Designing a nanobody against cysteine dioxygenase

The surface this nanobody covers on cysteine dioxygenase from Gammaproteobacteria is made of strands, loops and a little helix, with aromatic, aliphatic and charged side chains side by side. All structures and outcomes here come from computed predictions of the interface, not from binding measurements.

Target sequence: MSGVSKLLYRFTAGRPCRLIHRHKNERYLERYWLGRVFGVTAYLHRFVARDADDWVHDHPWGWSVAIVLTGRYQEERLKWFDPAVGWTSVFRVLRAGRINIIRGQDFHRITDCQPETWTLFIHGPRRKGWGFLEKSEAVVCYYQPYDTAVSHQWHTRVPTGRNADRAPLPRAA

Starting nanobody: EVQLVESGGGLVQAGGSLRLSCVASGITGGLIKMAWYRQPPGNERDWVATIILRRTYYADSVKGRFTVSRDNAKNTLYLQMNSLEPEDTATYYCWDEDQYIWGQGTLVTVSS

Predicted complex (target, then binder):
């Protein structure tokens, strides 16, 4: 466990904390609200399990930036896709200090993640719907919309990190 | 503002069936990532089932007996509970992952 992770854990004890679980209620991601100014929103993300997203997806905002503060993750990023042909991907490992720029039209997913990875995530205003790409044998790929109403107020409905059922710090070796 | 209201709970004999409903209001994009949880008397809230788009997932204790589904035209999430056992007695809650909100709960009592 890095010293940066320990500092971030202590800092986020006072921040609104949304717990994001996998479909079987397994720990995966902790999202900490930092603020919103002129439509620009910032979170800290703490990945607490070695896991991957199920689907590649796009985003509702025109731009976003993920900055790896400690740890690492692997990203699948689509170079292109075509419903009749499929898609081609590039895989990248992003380590501490790296910046990942994600435009609203980019399709990506996390394919692996070192537990106790922390990222700073910043995004602009919502500008479009978003969704997932799925593969099937009959149609090589297709876009499945995932556009919900508004959830931008979640930070008013969650406990702080110290009061949330967040994953404990890993034991020091 | 999104609100979730569960209904359909009640008293049922062991081996019986119930269908719970969760009606969502204030939603314009449909119900996409939803779940059912339950809280047995004197115990913590346990996960029961999740529906994400067209995929469904179940806790081992209810797999094969419970079915989650939704009707986006009615903004309603359902839980069909068959072969009920006394251990299924709990307050059942609807959960919207995207909106991060709970319903108020509906009580299911299964008598032996």

Numbering runs sequentially along each chain, not by an antibody scheme. Every change is made to the binder, and each variant is compared with the working design, the best one up to that point.

What happens with R55→V and Y57→N in CDR2, where the arginine rests against target W55 and the tyrosine against target H23?

Prediction: The pair is computed to be highly unfavorable, and the starting design stays. The variant cannot be placed reliably on the target. Shorter side chains may give up useful packing, though neither change is tested alone.

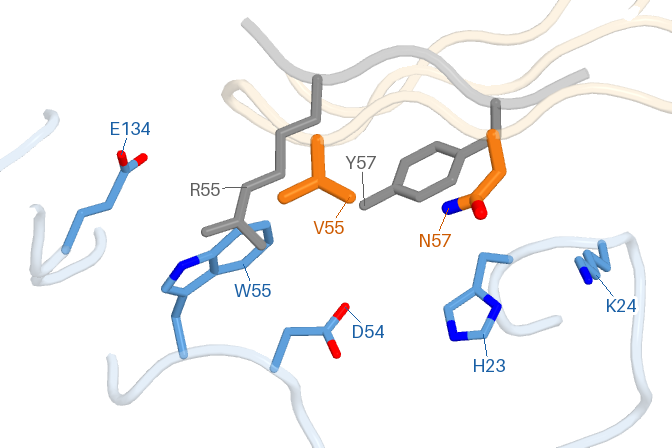
Y57→N and R55→V, with old side chains in gray, new ones in orange, and target residues including H23 and W55 in blue. Only one of the repeated predictions is pictured each time, with dashes for its possible hydrogen bonds; a bond that most other predictions lack is treated as absent in the text.

How do L53→H, D98→G and Q99→E fare together? In CDR2, L53 touches target F132 and Q144. In CDR3, D98 packs against and hydrogen-bonds to target Y146, while the Q99 backbone bonds to target R157.

Prediction: The changes are predicted to stabilize the complex, and all are carried forward. H53 meets target F132 and C141, and G98 grazes target R18. E99 keeps the backbone bond and adds a salt bridge to target R157, while binder E97 gains one to target R18. Pairing acids with these arginines plausibly helps, but the credit cannot be divided.

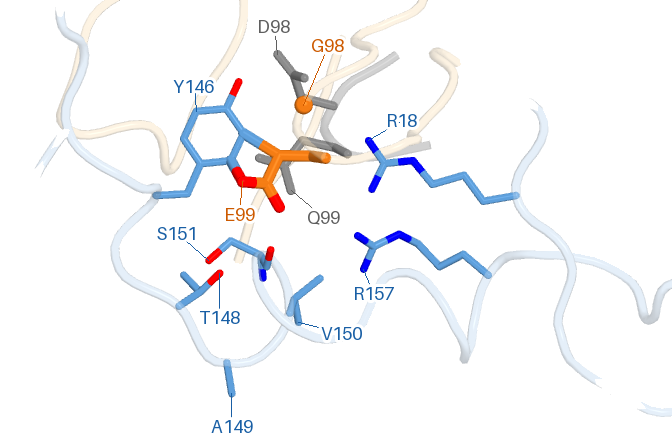
Q99→E and D98→G near target R18, Y146 and R157.

What about I32→L, R54→K and D96→I? I32 in CDR1 now lies against target F132, R54 in CDR2 brushes target E134, and D96 in CDR3 has no consistent partner.

Prediction: This variant is expected to be a much weaker binder and is dropped. No dependable binding geometry emerges, so contacts cannot explain the loss.

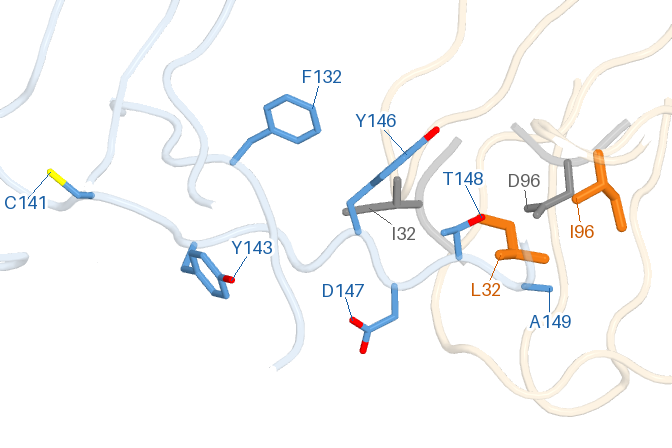
I32→L and D96→I with target F132, Y146 and T148.

Does it matter if G29→A in CDR1 is paired with H53→L? The glycine skims target Q144, and the histidine sits against target F132 and C141.

Prediction: The pair is computed to be favorable and enters the working design. The nanobody shifts, placing A29 against target Y146 and T148 and L53 against target W55. Binder R55 gains a salt bridge to target D54, and binder K33 trades a bond to the backbone of target H21 for packing on target F132. Added nonpolar contact may explain the joint gain.

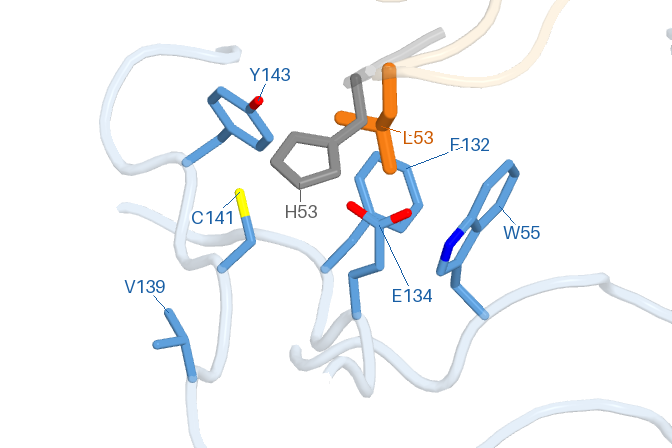
H53→L among target W55, F132 and C141.

What does I32→L do alone, given that the isoleucine now contacts target Y146?

Prediction: It is predicted to be tolerated, without real gain, so I32 stays. Leucine reaches target Q144 and Y146, while binder G98 loses a backbone hydrogen bond to target T148. The two isomers seem to serve about equally here.

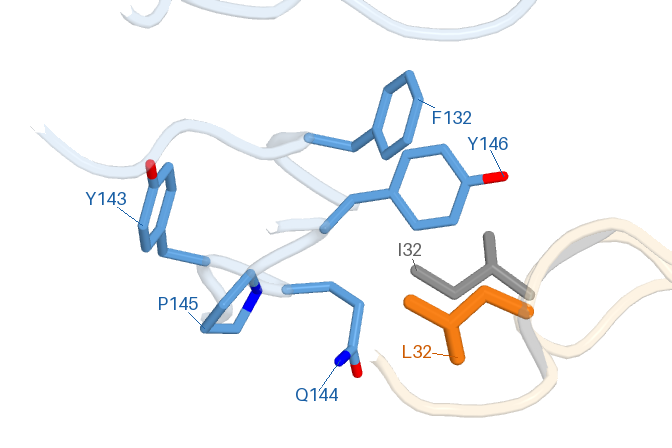
I32→L beside target Q144 and Y146.

And T50→N in CDR2, where threonine both packs against target H23 and hydrogen-bonds to its backbone?

Prediction: The computed effect is neutral, and T50 remains. Asparagine loses the packing but preserves the hydrogen bond, suggesting that the polar contact matters more.

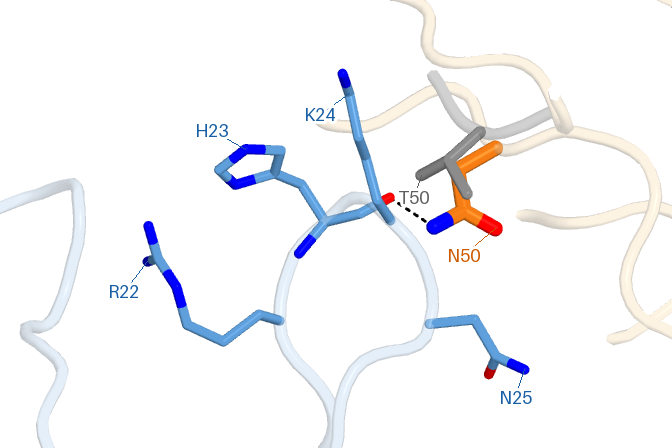
T50→N next to target H23, K24 and N25.

What if the same threonine, with the same hold on target H23, undergoes T50→I?

Prediction: This is predicted to destabilize the complex greatly and is discarded. I50 hardly reaches target H23, and binder Y37, I52 and Y57 lose their packing on target N25, H23 and K24, respectively. Isoleucine branches like threonine but lacks its hydroxyl, so the missing hydrogen bond probably loosens the whole patch.

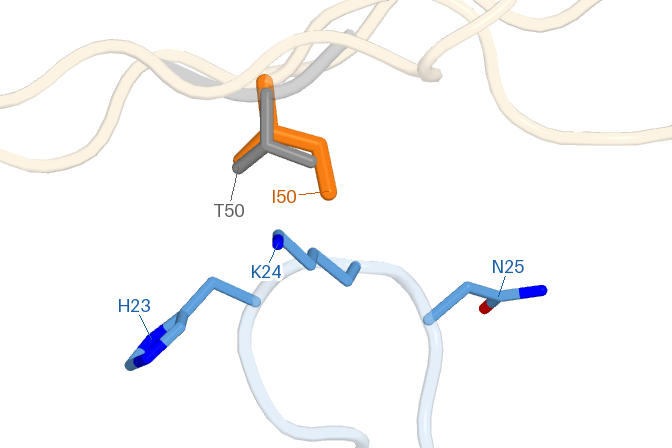
T50→I next to target H23, K24 and N25.

How does CDR3 respond to Y100→I, replacing a ring that lies against target R18 and V158?

Prediction: The variant is expected to be a stronger binder and becomes the working design. I100 keeps both contacts and adds target V150, W154 and R157. A compact, branched side chain appears to nestle better among the valines, the tryptophan and the hydrocarbon stems of the arginines.

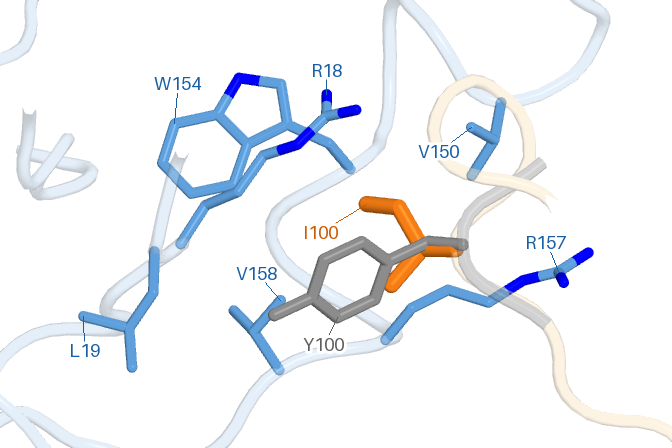
Y100→I amid target R18, V150, W154, R157 and V158.

With I100 in place, what comes of T50→N? Threonine still touches target H23 and bonds to its backbone.

Prediction: Again the change is predicted to be tolerated, and again it is not adopted. N50 retains the hydrogen bond, consistent with that bond being the main requirement. Elsewhere, binder L53 gains contact with target F132, and binder E97 loses its salt bridge to target R18.

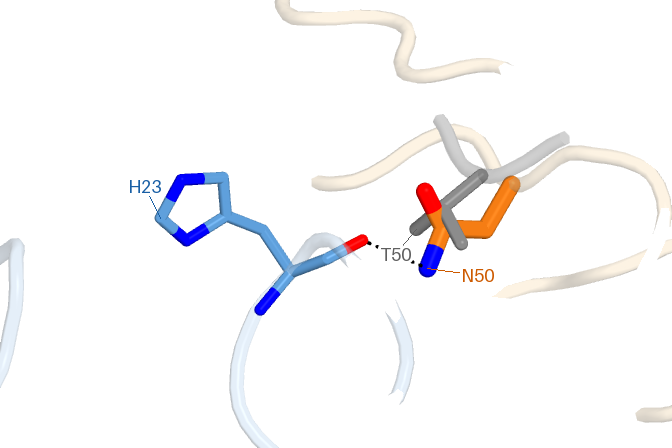
T50→N with target H23.

What follows from restoring starting residues through A29→G, G98→D and E99→Q? A29 packs against target Y146 and T148, and the G98 backbone bonds to both. E99 lies along target T148 and A149, bonds to the backbone of target A149 and V150, and uses its own backbone to hold target R157.

Prediction: The reversal is predicted to be severely damaging and is rejected. G29 only grazes target D147, D98 engages target Y146 and V150, and Q99 keeps just the bonds to target A149 and R157. The salt bridges of binder R55 and E97 vanish too. A looser grip on the target loop around T148 is a likely cause.

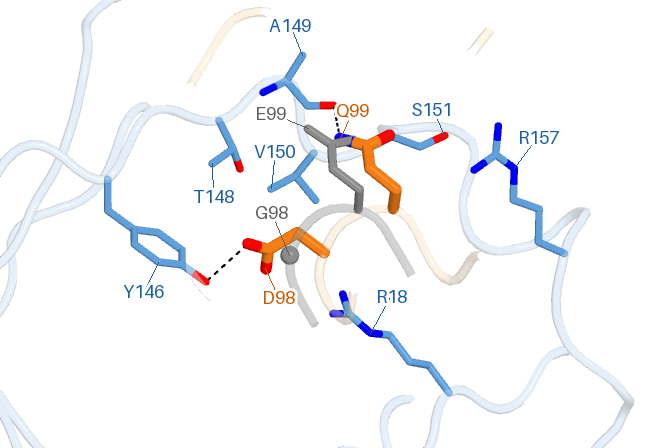
E99→Q and G98→D along target Y146, A149, V150 and R157.

What is the effect of I52→L, L53→V and E99→G? In CDR2, I52 contacts target H23 and W55, and L53 contacts target W55 and Q144. E99 holds target T148 through V150, plus R157.

Prediction: A far weaker binder is expected, so the working design stands. In a shifted pose, L52 retains only target W55, V53 has no stable contact, and G99 scarcely meets target R157. Glycine cannot replace glutamate's side-chain hydrogen bonds, though the lost CDR2 packing may matter as well.

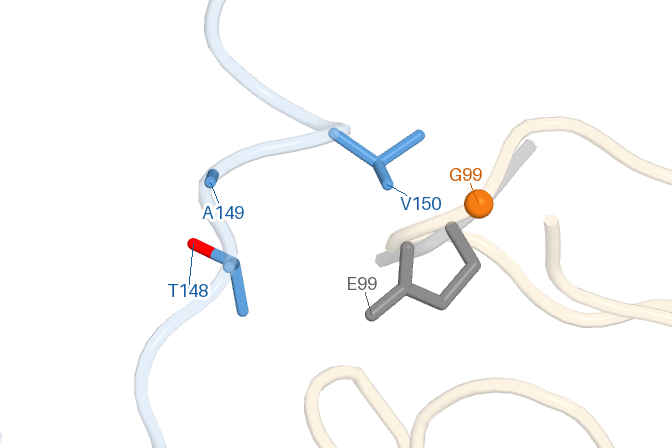
E99→G beside target T148, A149 and V150.

How does I32→L behave alongside Y58→L? I32 rests on target Q144 and Y146, while Y58 in CDR2 makes no lasting target contact.

Prediction: The combination is computed to be unfavorable and is set aside. L32 touches target F132 and Q144, L58 still has no partner, and binder K33 and G98 lose contacts with target Y146. Since I32→L alone is neutral in an earlier background, Y58 may support the binder's own shape, but that is untested.

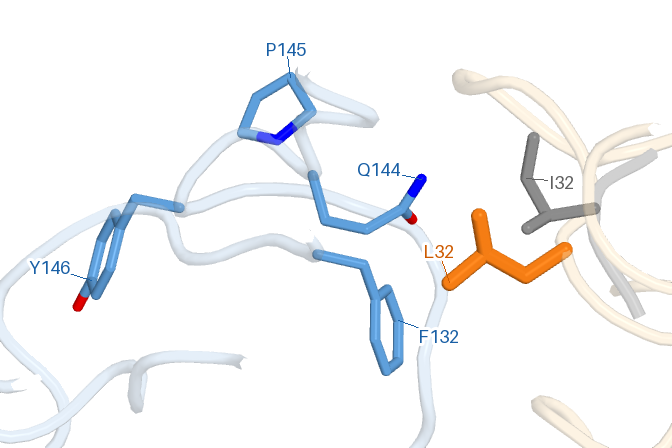
I32→L near target F132, Q144 and Y146.

What about R54→T with I100→V? R54 hydrogen-bonds to target Y142, and I100 sits among target R18, V150, W154, R157 and V158.

Prediction: Binding is expected to be about the same, and neither change is kept. T54 packs against target Y142, while V100 touches only target R18 and V158. The pose moves, and new hydrogen bonds from binder T28 to target D147 may offset the lost contacts.

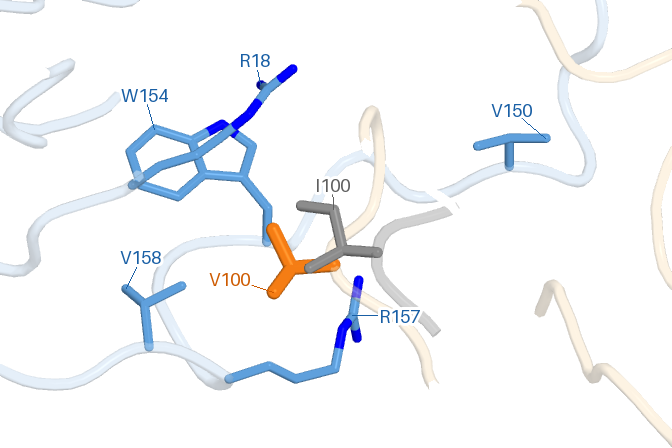
I100→V amid target R18, V150, W154 and V158.

And I100→F alone, exchanging the isoleucine within that same cluster of target residues?

Prediction: This is computed to be strongly unfavorable, so I100 stays. Phenylalanine keeps every neighbor except target W154, and binder E99 loses its packing on target A149. The valine variant also lacks the W154 contact, so the likelier problem is the shape of a broad, rigid ring.

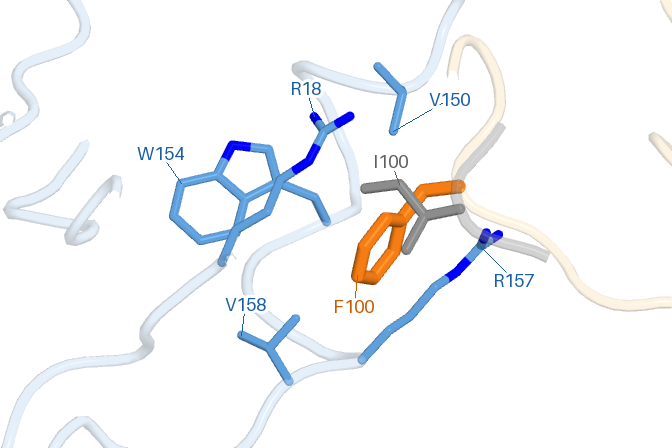
I100→F with target R18, V150, W154 and R157.

What does G98→N do, at a glycine whose backbone hydrogen-bonds to target Y146 and T148?

Prediction: It is predicted to destabilize the complex sharply, and glycine is retained. N98 loses both bonds and merely brushes target R18, while binder A29 and I32 come off target Y146. Having no side chain probably lets glycine bend and approach the target loop as asparagine cannot.

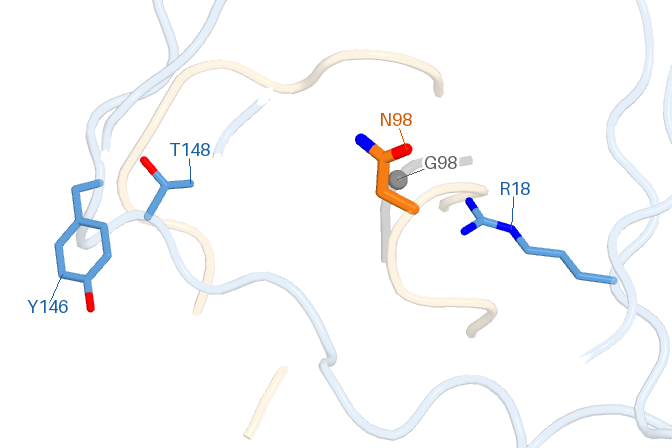
G98→N near target R18, Y146 and T148.

How do L53→G and G98→F combine? The leucine lies against target W55 and Q144, and the glycine bonds to target Y146 and T148.

Prediction: Together they are predicted to be damaging and are not carried forward. The nanobody repositions, with G53 just skimming target W55 and Y142, and F98 packing against target W130, F132 and Q144. The new aromatic contacts apparently do not repay the lost backbone bonds and leucine packing.

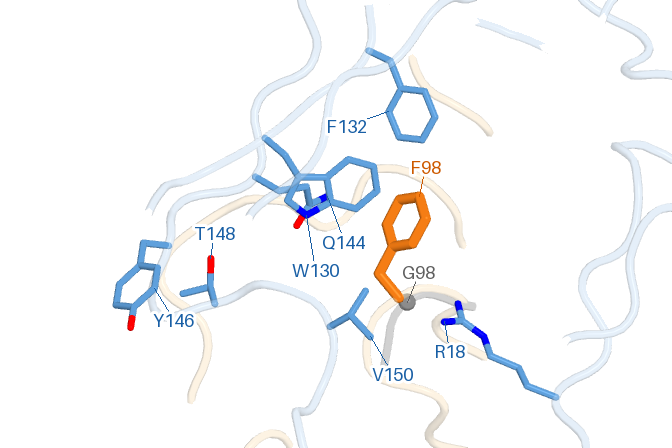
G98→F with target W130, F132, Q144 and Y146.

What results from A29→Y and G98→Q? Both existing residues engage target Y146 and T148, the alanine by packing and the glycine through its backbone.

Prediction: A weaker binder is expected, leaving the working design unchanged. Y29 makes only glancing contact with target Q144, P145 and T148, as does Q98 with target R18, W130 and V150. Larger side chains may hold the binder away from this loop, though their separate effects are unknown.

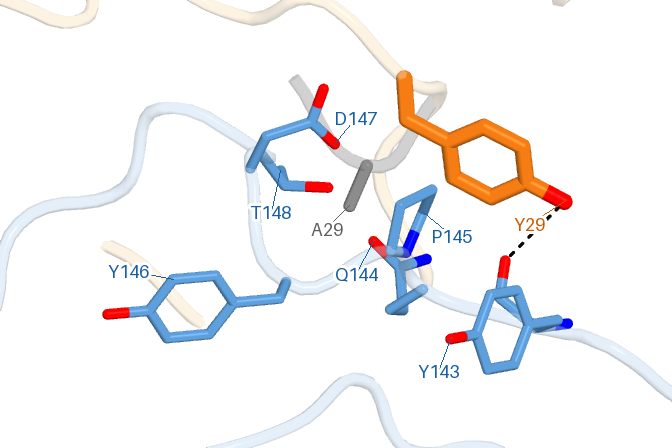
A29→Y beside target Q144, P145, Y146 and T148.

The best design overall carries G29→A, D98→G, Q99→E and Y100→I. It is expected to be a much stronger binder than the starting nanobody, although its modelled interface is only moderately confident.

Final sequence: EVQLVESGGGLVQAGGSLRLSCVASGITAGLIKMAWYRQPPGNERDWVATIILRRTYYADSVKGRFTVSRDNAKNTLYLQMNSLEPEDTATYYCWDEGEIIWGQGTLVTVSS

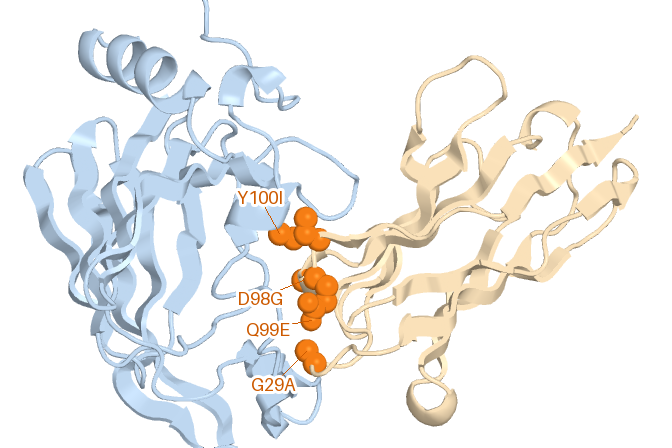
The whole final complex, with the target in pale blue, the binder in pale orange and side chains that differ from the start as orange spheres.

The predictions favor a binder that lies close against the target loop from Y146 to V150. In CDR3, that means glycine at 98 for backbone hydrogen bonds, glutamate at 99 to engage the loop's backbone, and E97 to pair with target R18. Position 100 suits a branched aliphatic residue, with isoleucine best supported. In CDR1, a small alanine at 29 and isoleucine or leucine at 32 cover target Y146. The evidence for A29 and E99 comes only from combined changes.

In CDR2, the predictions favor threonine or asparagine at 50 to bond with the backbone of target H23. They also favor keeping binder I52, L53, R55 and Y57 around target H23, D54 and W55, though these too are tested only in groups. The clearest things to avoid, each computed to be very costly alone, are nonpolar isoleucine at 50, asparagine in place of glycine at 98, and a phenylalanine ring at 100.